# Fitting a nanobody to RNA 2',3'-cyclic phosphodiesterase

The starting design is a 122-residue nanobody that meets RNA 2',3'-cyclic phosphodiesterase mainly through its CDR3 loop, with support from CDR2 and the framework.

Target sequence: MRCFIAVDIPERVKKEVMRATERARRSHRDLKWVEEENLHITLKFLGEVEKEKIEKVKRVLDMITRAEAPFNLTTSDFGTFPKRGALRVFWLGIEGDLEEIKRLQERIDRELLKIGFDKEDREFTPHLTLARAKRYSRERVSLEDLDLDSVSGRSFRINEVILYESILRPEGPLYRKISVFKLRGR

Starting nanobody: QVQLQESGGGLVQAGDSLRLSCTTSGSDFSSLIFGWFRQAPGEEREFGASIKRLGGTDYADSVKGRFTISRDNAKNTVYLQMNSLKAEDTAVYYCAADDVPFVVDGDDYYYWGQGTQVTVSS

Folding the sequences together gives this model.
């Protein structure tokens, strides 16, 4: 099964993000918009995970989360890649306890290496993906074209790490929680 | 701007091997991650294999142990070695690449080739 590890966004923050992007979502249907229920912050993508290996992943996450304390995040400014011109990825930036989430991600990456997962070779920058450009769009959309309200400064607590299954469907991915792990450290 | 060109497709018999190539131009090859996807007639495109910048690989269960993805940075080429081919492997095979410098949703690649047909007769 295709799996990833993430932290969730509270429902109230998801609704604020949807409200802030409502006009842009209506006006730019040529982008692949992330659905409200699918909003999350990815810590590590695992790829194809065998049934037996899932139990090893669960044990690793249980071990890590027993030792890690809950922490606070705050929504920041919208961003894109590339920074200028036609966007390929559109996101909401994340601030707050950045050292804590980076250490959590580093520990997950390091411990999963021990059970046969590859080390992540891309930079970890916590963010909330909102949309991606479709593969071959005639229209070029930039950040300036998006009619957005501000949603920066919304604080929330991270109490859990989630192991997700990603199920590919024609209308977009379906994410199912395999397991939820509470942060129990001090 | 990245351009991808697949080659090596064709008609083979069940049990045969085939090697696909994906040649890359327009960007620094070593900065790219690559995937091979396939689409059978009337079906959705499905993940086959991927390779990271440092050589880490991932395979769909349906091809694991039979297919091998590899990259040759000196030739700007990605390969898919397909062994023990089955009729079920009949599809158009697409090379895909991505150069986003941070983690985004896992199986979503930005650059795509036009595909090469592989047909496996029983």
């Amino acid at each position: 099964m295709r799996c990833f590890i993430a932290v969730d966004i509270p429902e109230r923050v998801k609704k604020e993000v949807m409200r802030a992007t409502e006009r842009a979502r209506r006006s730019h249907r040529d982008l692949k918009w992330v659905e409200e229920e699918n909003l999350h912050i990815t810590l590590k993508f695992l790829g194809e995970v065998e049934k037996e290996k899932i139990e090893k992943v669960k044990r690793v996450l249980d071990m890590i989360t027993r030792a890690e304390a809950p922490f606070n995040l705050t929504t920041s400014d919208f961003g894109t890649f590339p920074k200028r011109g036609a966007l390929r990825v559109f996101w909401l930036g994340i601030e707050g306890d950045l050292e804590e989430i980076k250490r959590l991600q580093e520990r997950i990456d390091r411990e999963l290496l021990k059970i046969g997962f590859d080390k992540e070779d891309r930079e970890f920058t916590p963010h909330l993906t909102l949309a991606r450009a479709k593969r071959y769009s005639r229209e070029r959309v930039s950040l300036e074209d998006l009619d957005l309200d501000s949603v920066s400064g919304r604080s929330f607590r991270i109490n859990e790490v989630i192991l997700y299954e990603s199920i590919l469907r024609p209308e977009g991915p379906l994410y199912r929680k395999i397991s939820v792990f509470k942060l129990r450290g001090r | 701007q990245v351009q991808l060109q697949e080659s090596g497709g064709g008609l083979v018999q069940a049990g045969d091997s085939l090697r696909l190539s994906c040649t890359t131009s327009g960007s620094d090859f070593s900065s790219l991650i690559f995937g091979w996807f396939r689409q059978a007639p009337g079906e959705e495109r499905e993940f086959g294999a991927s390779i990271k910048r440092l050589g880490g690989t991932d395979y769909a269960d349906s091809v694991k142990g039979r297919f091998t993805i590899s990259r040759d940075n000196a030739k700007n080429t990605v390969y898919l070695q397909m062994n023990s081919l089955k009729a079920e492997d009949t599809a158009v095979y697409y090379c895909a690449a991505d150069d986003v410098p941070f983690v985004v949703d896992g199986d979503d690649y930005y650059y795509w080739g036009q595909g090469t047909q592989v047909t496996v007769s029983s």

Numbering runs sequentially along each chain, with no antibody scheme. In CDR3, Phe102 lies against the target's Phe81, Val89, Trp91 and His127, while nearby aspartates pair with target Arg2, Lys32, Arg88 and Arg132. CDR2 reaches target Asp118, Asp121 and Arg2.

Every structure and effect described here comes from a computed assessment of the interface, and none is measured. Each round makes replacements in the nanobody and is compared with the current lead, the best design up to that point.

## CDR3 and its surroundings

What does Asp99Leu/Val103Ala/Asp105Arg do to the starting design? It is predicted to be severely damaging, and no reliable binding arrangement emerges. Leucine cannot keep Asp99's salt bridge to target Arg88, alanine offers less surface to target Glu120, and arginine brings positive charge near target Arg132. Any of these could contribute.

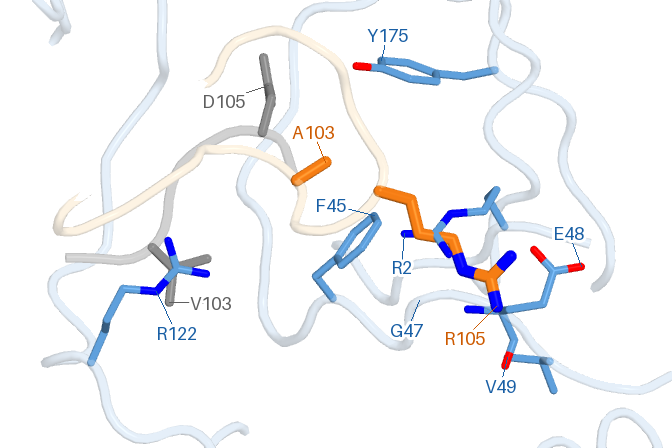
Asp105Arg and Val103Ala laid onto the earlier pose near target Phe45, Arg122 and Tyr175, with old side chains gray, new ones orange and target residues blue. Each close-up shows one of several predicted models, with close polar atoms joined by dashes; the text goes by what most predictions agree on, which may be fewer bonds.

How does Val103Ile/Gly106Ser/Tyr110Phe fare? This set is predicted to be strongly advantageous and becomes the current lead. Val103 touched target Glu120 and made a backbone hydrogen bond to target His127, whereas isoleucine nestles among the target's Leu43, Lys44, Glu120 and Phe124. Ser106 makes only glancing contact, and Phe110 rests on target Arg88 as tyrosine did. Better filling by isoleucine is a plausible explanation, though its effect is not isolated.

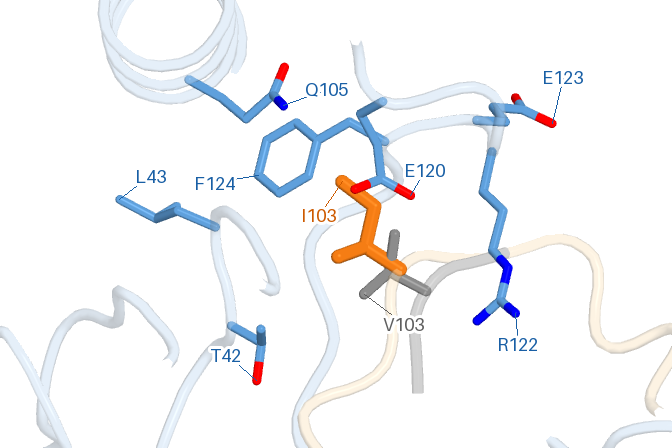
Val103Ile with target Leu43, Glu120 and Phe124.

## CDR2 and the start of CDR3

What follows from Gly56His/Thr57Asn? The pair is predicted to be very damaging. Both original residues only brushed target Asp118; histidine now leans on it, while asparagine has no lasting partner. The binder's Asp58, Asp61 and Ile103 lose packing against target Gly47, Glu48 and Lys44, respectively. Giving up a flexible glycine may shift the fit.

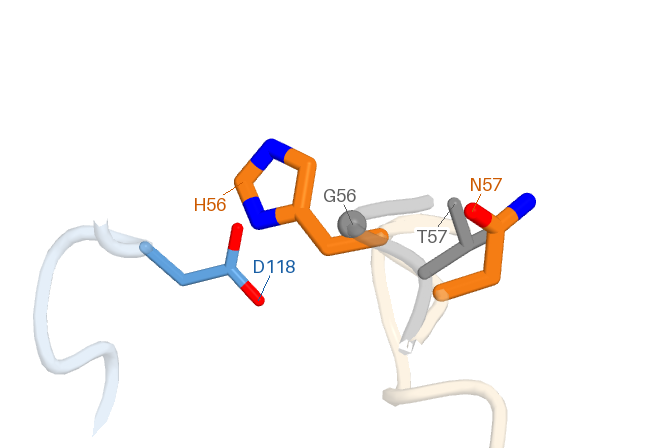
Gly56His and Thr57Asn beside target Asp118.

What about Asp98Tyr/Asp99Ser/Tyr111Ser? Heavy damage is predicted, and the complex cannot be modelled with confidence. All three original residues engaged target Arg88, the aspartates through salt bridges and the tyrosine through packing and a hydrogen bond. Removing both charges and that ring probably dismantles the grip on this arginine.

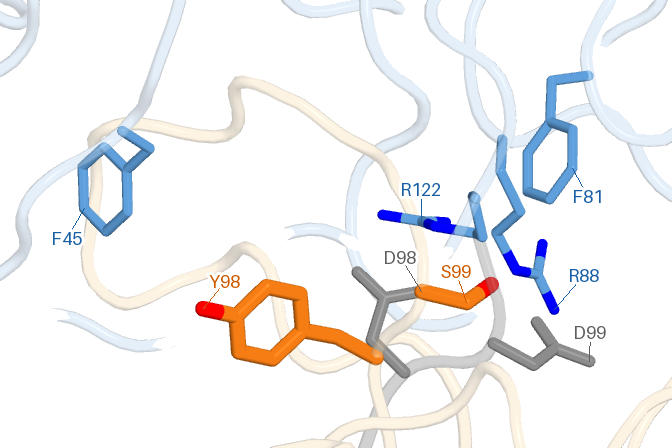
Asp99Ser and Asp98Tyr near target Phe81 and Arg88.

How does the lead respond to Val100Ser/Ile103Ala? The combination is predicted to be highly damaging, leaving the nanobody's placement uncertain. Val100 covered target Phe81, and Ile103 filled the space by target Leu43 and Phe124. Both replacements strip away nonpolar surface, which may leave too little to seat the loop.

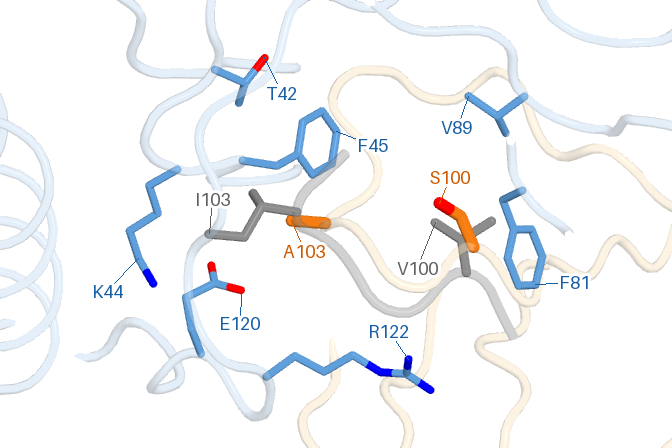
Ile103Ala and Val100Ser with target Lys44, Phe81 and Glu120.

What is the effect of Arg53His/Asp58Glu/Pro101Ala? It is predicted to be badly damaging, with no dependable docking. Arg53 paired with target Asp121, Asp58 held target Arg2 and the backbone of Glu48, and Pro101 lay against target Phe81. Glutamate keeps the charge but changes its reach, and alanine loosens the backbone, so several causes are possible.

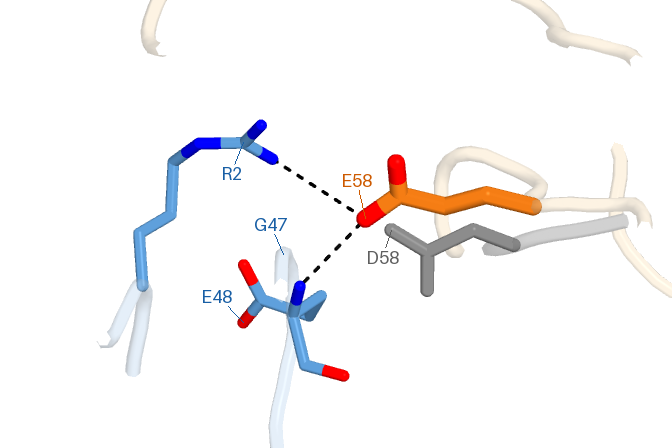
Asp58Glu with target Arg2, Gly47 and Glu48.

Where does Arg53Pro/Val100Ser take the design? The pair is predicted to be advantageous and is carried forward as the current lead. Proline gives up the salt bridge to target Asp121 but also removes a positive charge near target Arg122. Position 100 trades contact with target Phe81 for a backbone hydrogen bond to Arg122, and framework Phe37 gains target Leu168. Relief of repulsion may help. Since Ser100 is acceptable here, suspicion for the earlier Val100Ser/Ile103Ala result falls on the alanine.

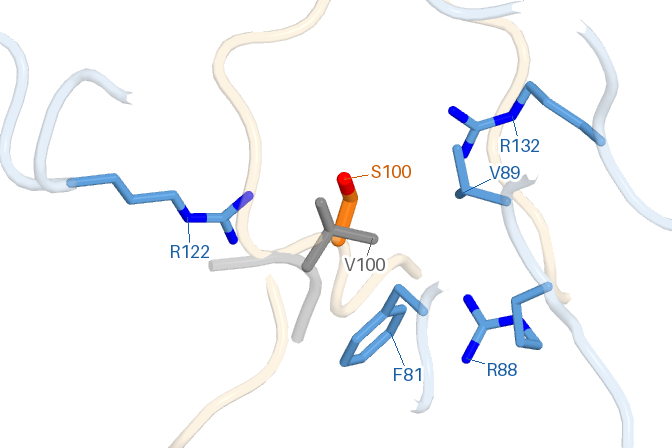
Val100Ser among target Phe81, Val89 and Arg122.

## The centre of CDR3 and its charged neighbours

What happens with Pro101Lys/Asp108Asn? A large damaging effect is predicted, and no trustworthy complex forms in the model. Pro101 rested on target Phe81, while Asp108 paired with target Lys32 and touched Leu168. Both replacements make the loop more positive, which probably suits this basic surface poorly.

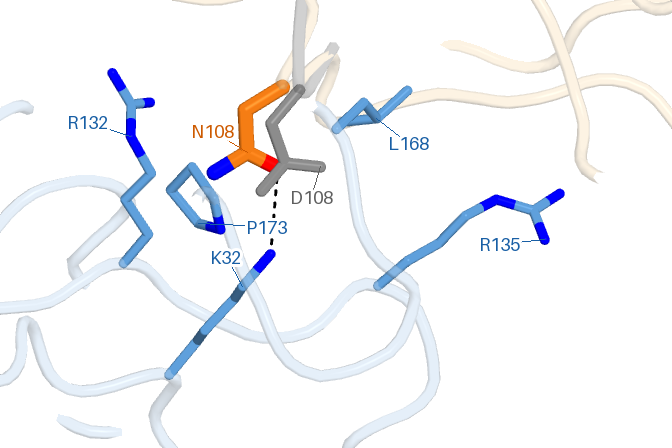
Asp108Asn near target Lys32, Arg132 and Leu168.

How does Phe102Tyr/Ser106Asp compare? It is predicted to be strongly damaging. Tyrosine keeps target Val89 and His127 but loses Phe81, Trp91 and the backbone hydrogen bond to Arg122. Asp106 exchanges serine's contact with target Pro173 for a salt bridge to Arg132 and a hydrogen bond to Tyr175, which the binder's Asp105 no longer lies against. The added hydroxyl may fit the aromatic patch poorly, and the new polar bonds evidently do not compensate.

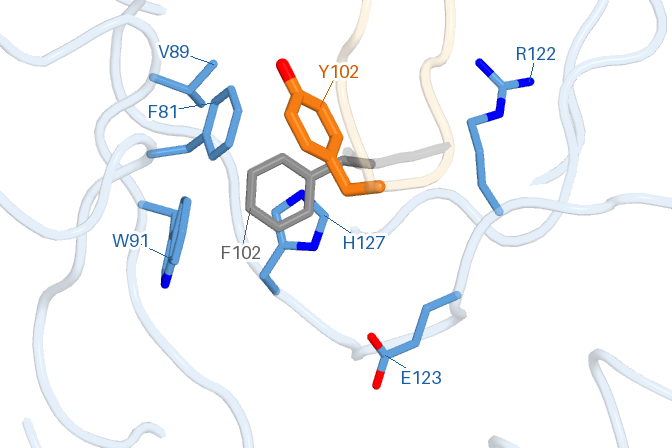
Phe102Tyr with target Phe81, Val89, Trp91 and His127.

What comes of Ser100Val/Asp105Pro/Ser106Gly? These replacements are predicted to be very damaging. Valine adds contact with target Phe81 and Val89, but glycine lets go of target Pro173. Asp105 made hydrogen bonds to target His40, Tyr175 and, through the backbone, Ser166; proline merely touches target Phe4 and Thr42. Val100 and Gly106 both occur in the starting design, so the lost polar network is the likelier cause.

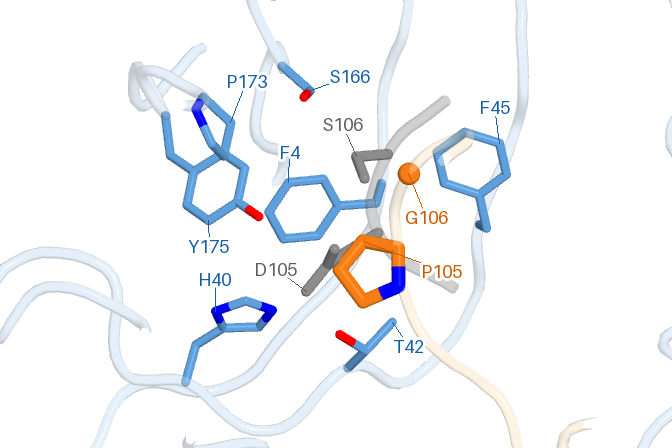
Asp105Pro and Ser106Gly near target His40, Ser166, Pro173 and Tyr175.

And Phe102Asn/Asp105Tyr? Severe damage is predicted. Asparagine hydrogen-bonds to the backbone of target Thr125 but keeps only His127 of phenylalanine's partners. Tyrosine loses Asp105's hydrogen bonds and only skims the surface, while Ile103 comes away from target Leu43, Lys44 and Glu120. The middle of the loop appears to be unseated.

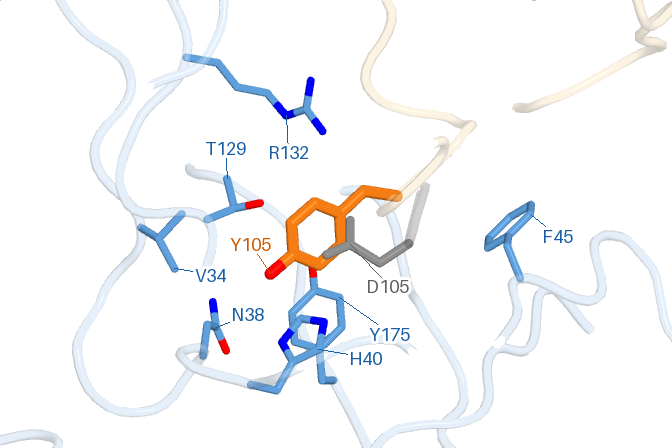
Asp105Tyr near target His40, Phe45, Arg132 and Tyr175.

What does Lys52Gly/Ser100Phe/Val104Phe bring? It is predicted to be damaging, though less so than the preceding round. Glycine forfeits the salt bridge to target Asp118. Phe104 keeps target Phe45 and adds Arg122, while Phe100 takes up target Phe81 and Val89, both of which Phe102 loses. The new ring may simply compete with its neighbour for one patch.

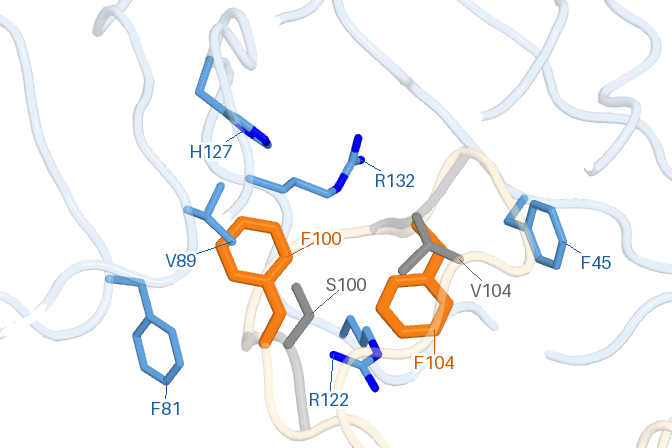
Ser100Phe and Val104Phe with target Phe45, Phe81, Val89 and Arg122.

How does Asp98Lys/Ser100Asn/Phe102Tyr turn out? The trio is predicted to be deeply damaging, with no credible bound arrangement. Asp98 only grazed target Arg88, but lysine puts a like charge there. Ser100 bonded to target Arg122 through its backbone, so the effect of asparagine is unclear. Tyrosine again alters the ring that sat in the aromatic patch.

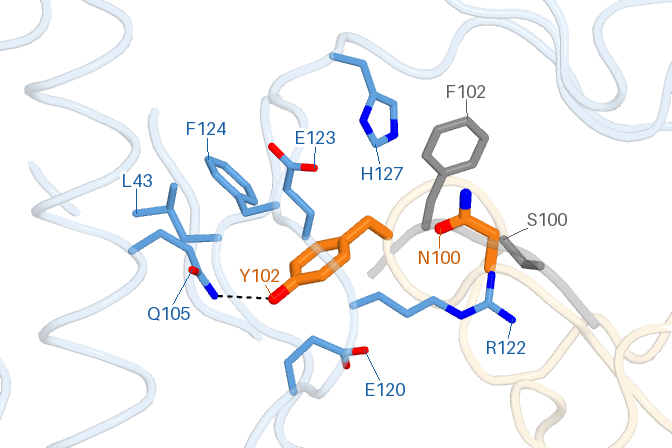
Phe102Tyr and Ser100Asn near target Arg122, Phe124 and His127.

What results from Asp99Asn/Phe102Asp/Asp108Gly? The effect is predicted to be highly damaging, and the binding position becomes unreliable. The salt bridges to target Arg88 and Lys32 lose their acidic partners, and a small charged group replaces the ring beside target Phe81 and Trp91. The cost cannot be divided among the three.

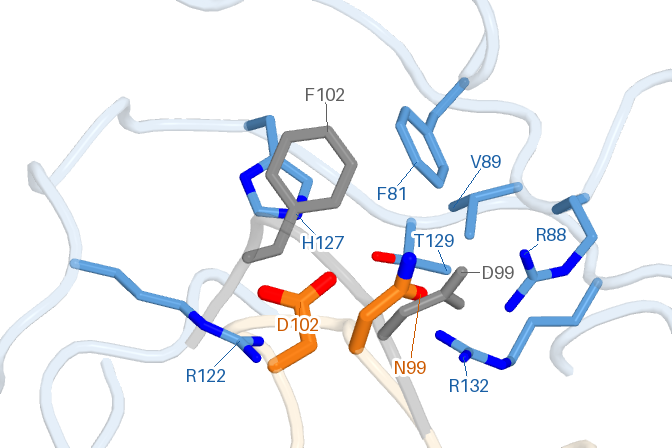
Phe102Asp and Asp99Asn laid onto the earlier pose near target Phe81, Arg88 and His127.

## The CDR2 edge and the CDR3 tip

What does Asp58Gly/Tyr59Lys/Phe110Tyr change? It is predicted to be strongly damaging. Glycine abandons Asp58's bonds to target Arg2 and Glu48. Position 59 stays marginal, and Tyr110 keeps target Arg88 while adding Ala133. CDR2 gains contact with target Asp121 as Lys52 loses target Asp118, suggesting that Asp58 helps hold this loop in register.

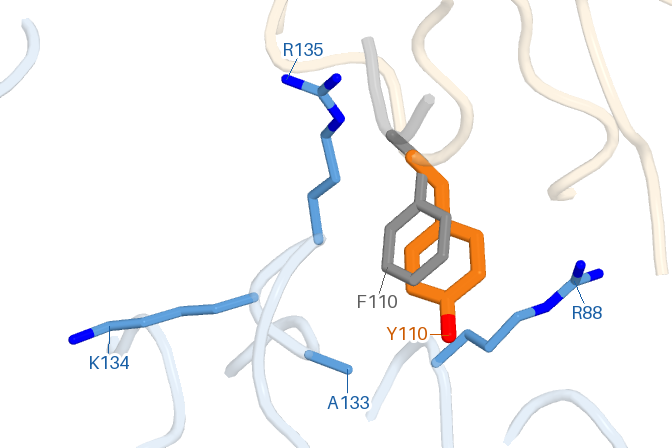
Phe110Tyr with target Arg88 and Ala133.

How does Ile103Pro/Asp105Pro perform? Major damage is predicted. Both prolines settle against target Phe45, giving up isoleucine's niche and aspartate's hydrogen bonds, and Phe102 loses target Phe81. Proline restricts the backbone and has no amide hydrogen, so two close together probably reshape the loop.

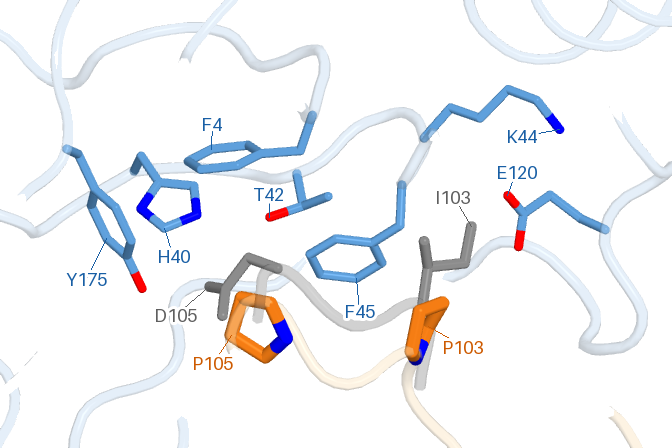
Asp105Pro and Ile103Pro near target His40, Lys44, Phe45 and Tyr175.

## The assembled interface

The best design overall carries Arg53Pro/Val100Ser/Val103Ile/Gly106Ser/Tyr110Phe. These replacements are together predicted to be strongly advantageous over the start, and the interface is modelled with confidence.

Its sequence is: QVQLQESGGGLVQAGDSLRLSCTTSGSDFSSLIFGWFRQAPGEEREFGASIKPLGGTDYADSVKGRFTISRDNAKNTVYLQMNSLKAEDTAVYYCAADDSPFIVDSDDYFYWGQGTQVTVSS

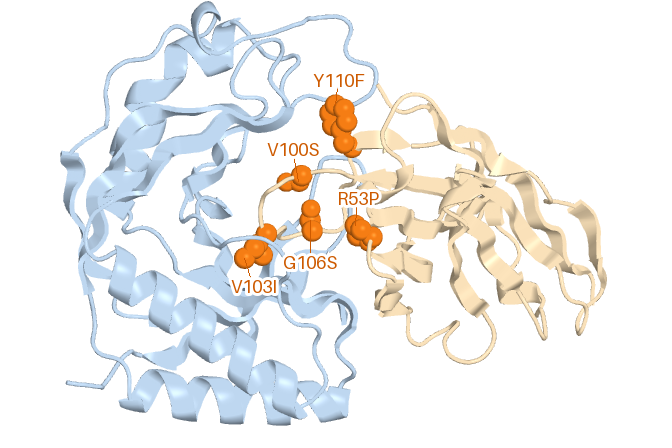
The whole final complex, with the target pale blue, the nanobody pale orange and side chains that differ from the start as orange spheres.

## What this target wants from a binder

The predictions favor a CDR3 with two nonpolar anchors: phenylalanine at 102 for the target's Phe81, Val89, Trp91 and His127, and isoleucine at 103 beside target Leu43 and Phe124. They also favor Asp105, a short hydrogen-bonding side chain facing target His40 and Tyr175, along with Pro101 against target Phe81 and small serines at 100 and 106.

Around this core, the favored designs match the target's charges. Binder aspartates 58 and 107 meet Arg2, Asp99 meets Arg88, Asp108 meets Lys32, and Lys52 meets Asp118. Rings at 110 and 111 also cover target Arg88, while position 53 can do without its positive charge.

Because replacements always come in groups, these preferences are inferences. The predictions argue against polar groups at 102, alanine or proline at 103, losing the key aspartates, adding positive charge to CDR3, and gaining new contacts at the expense of the existing anchors.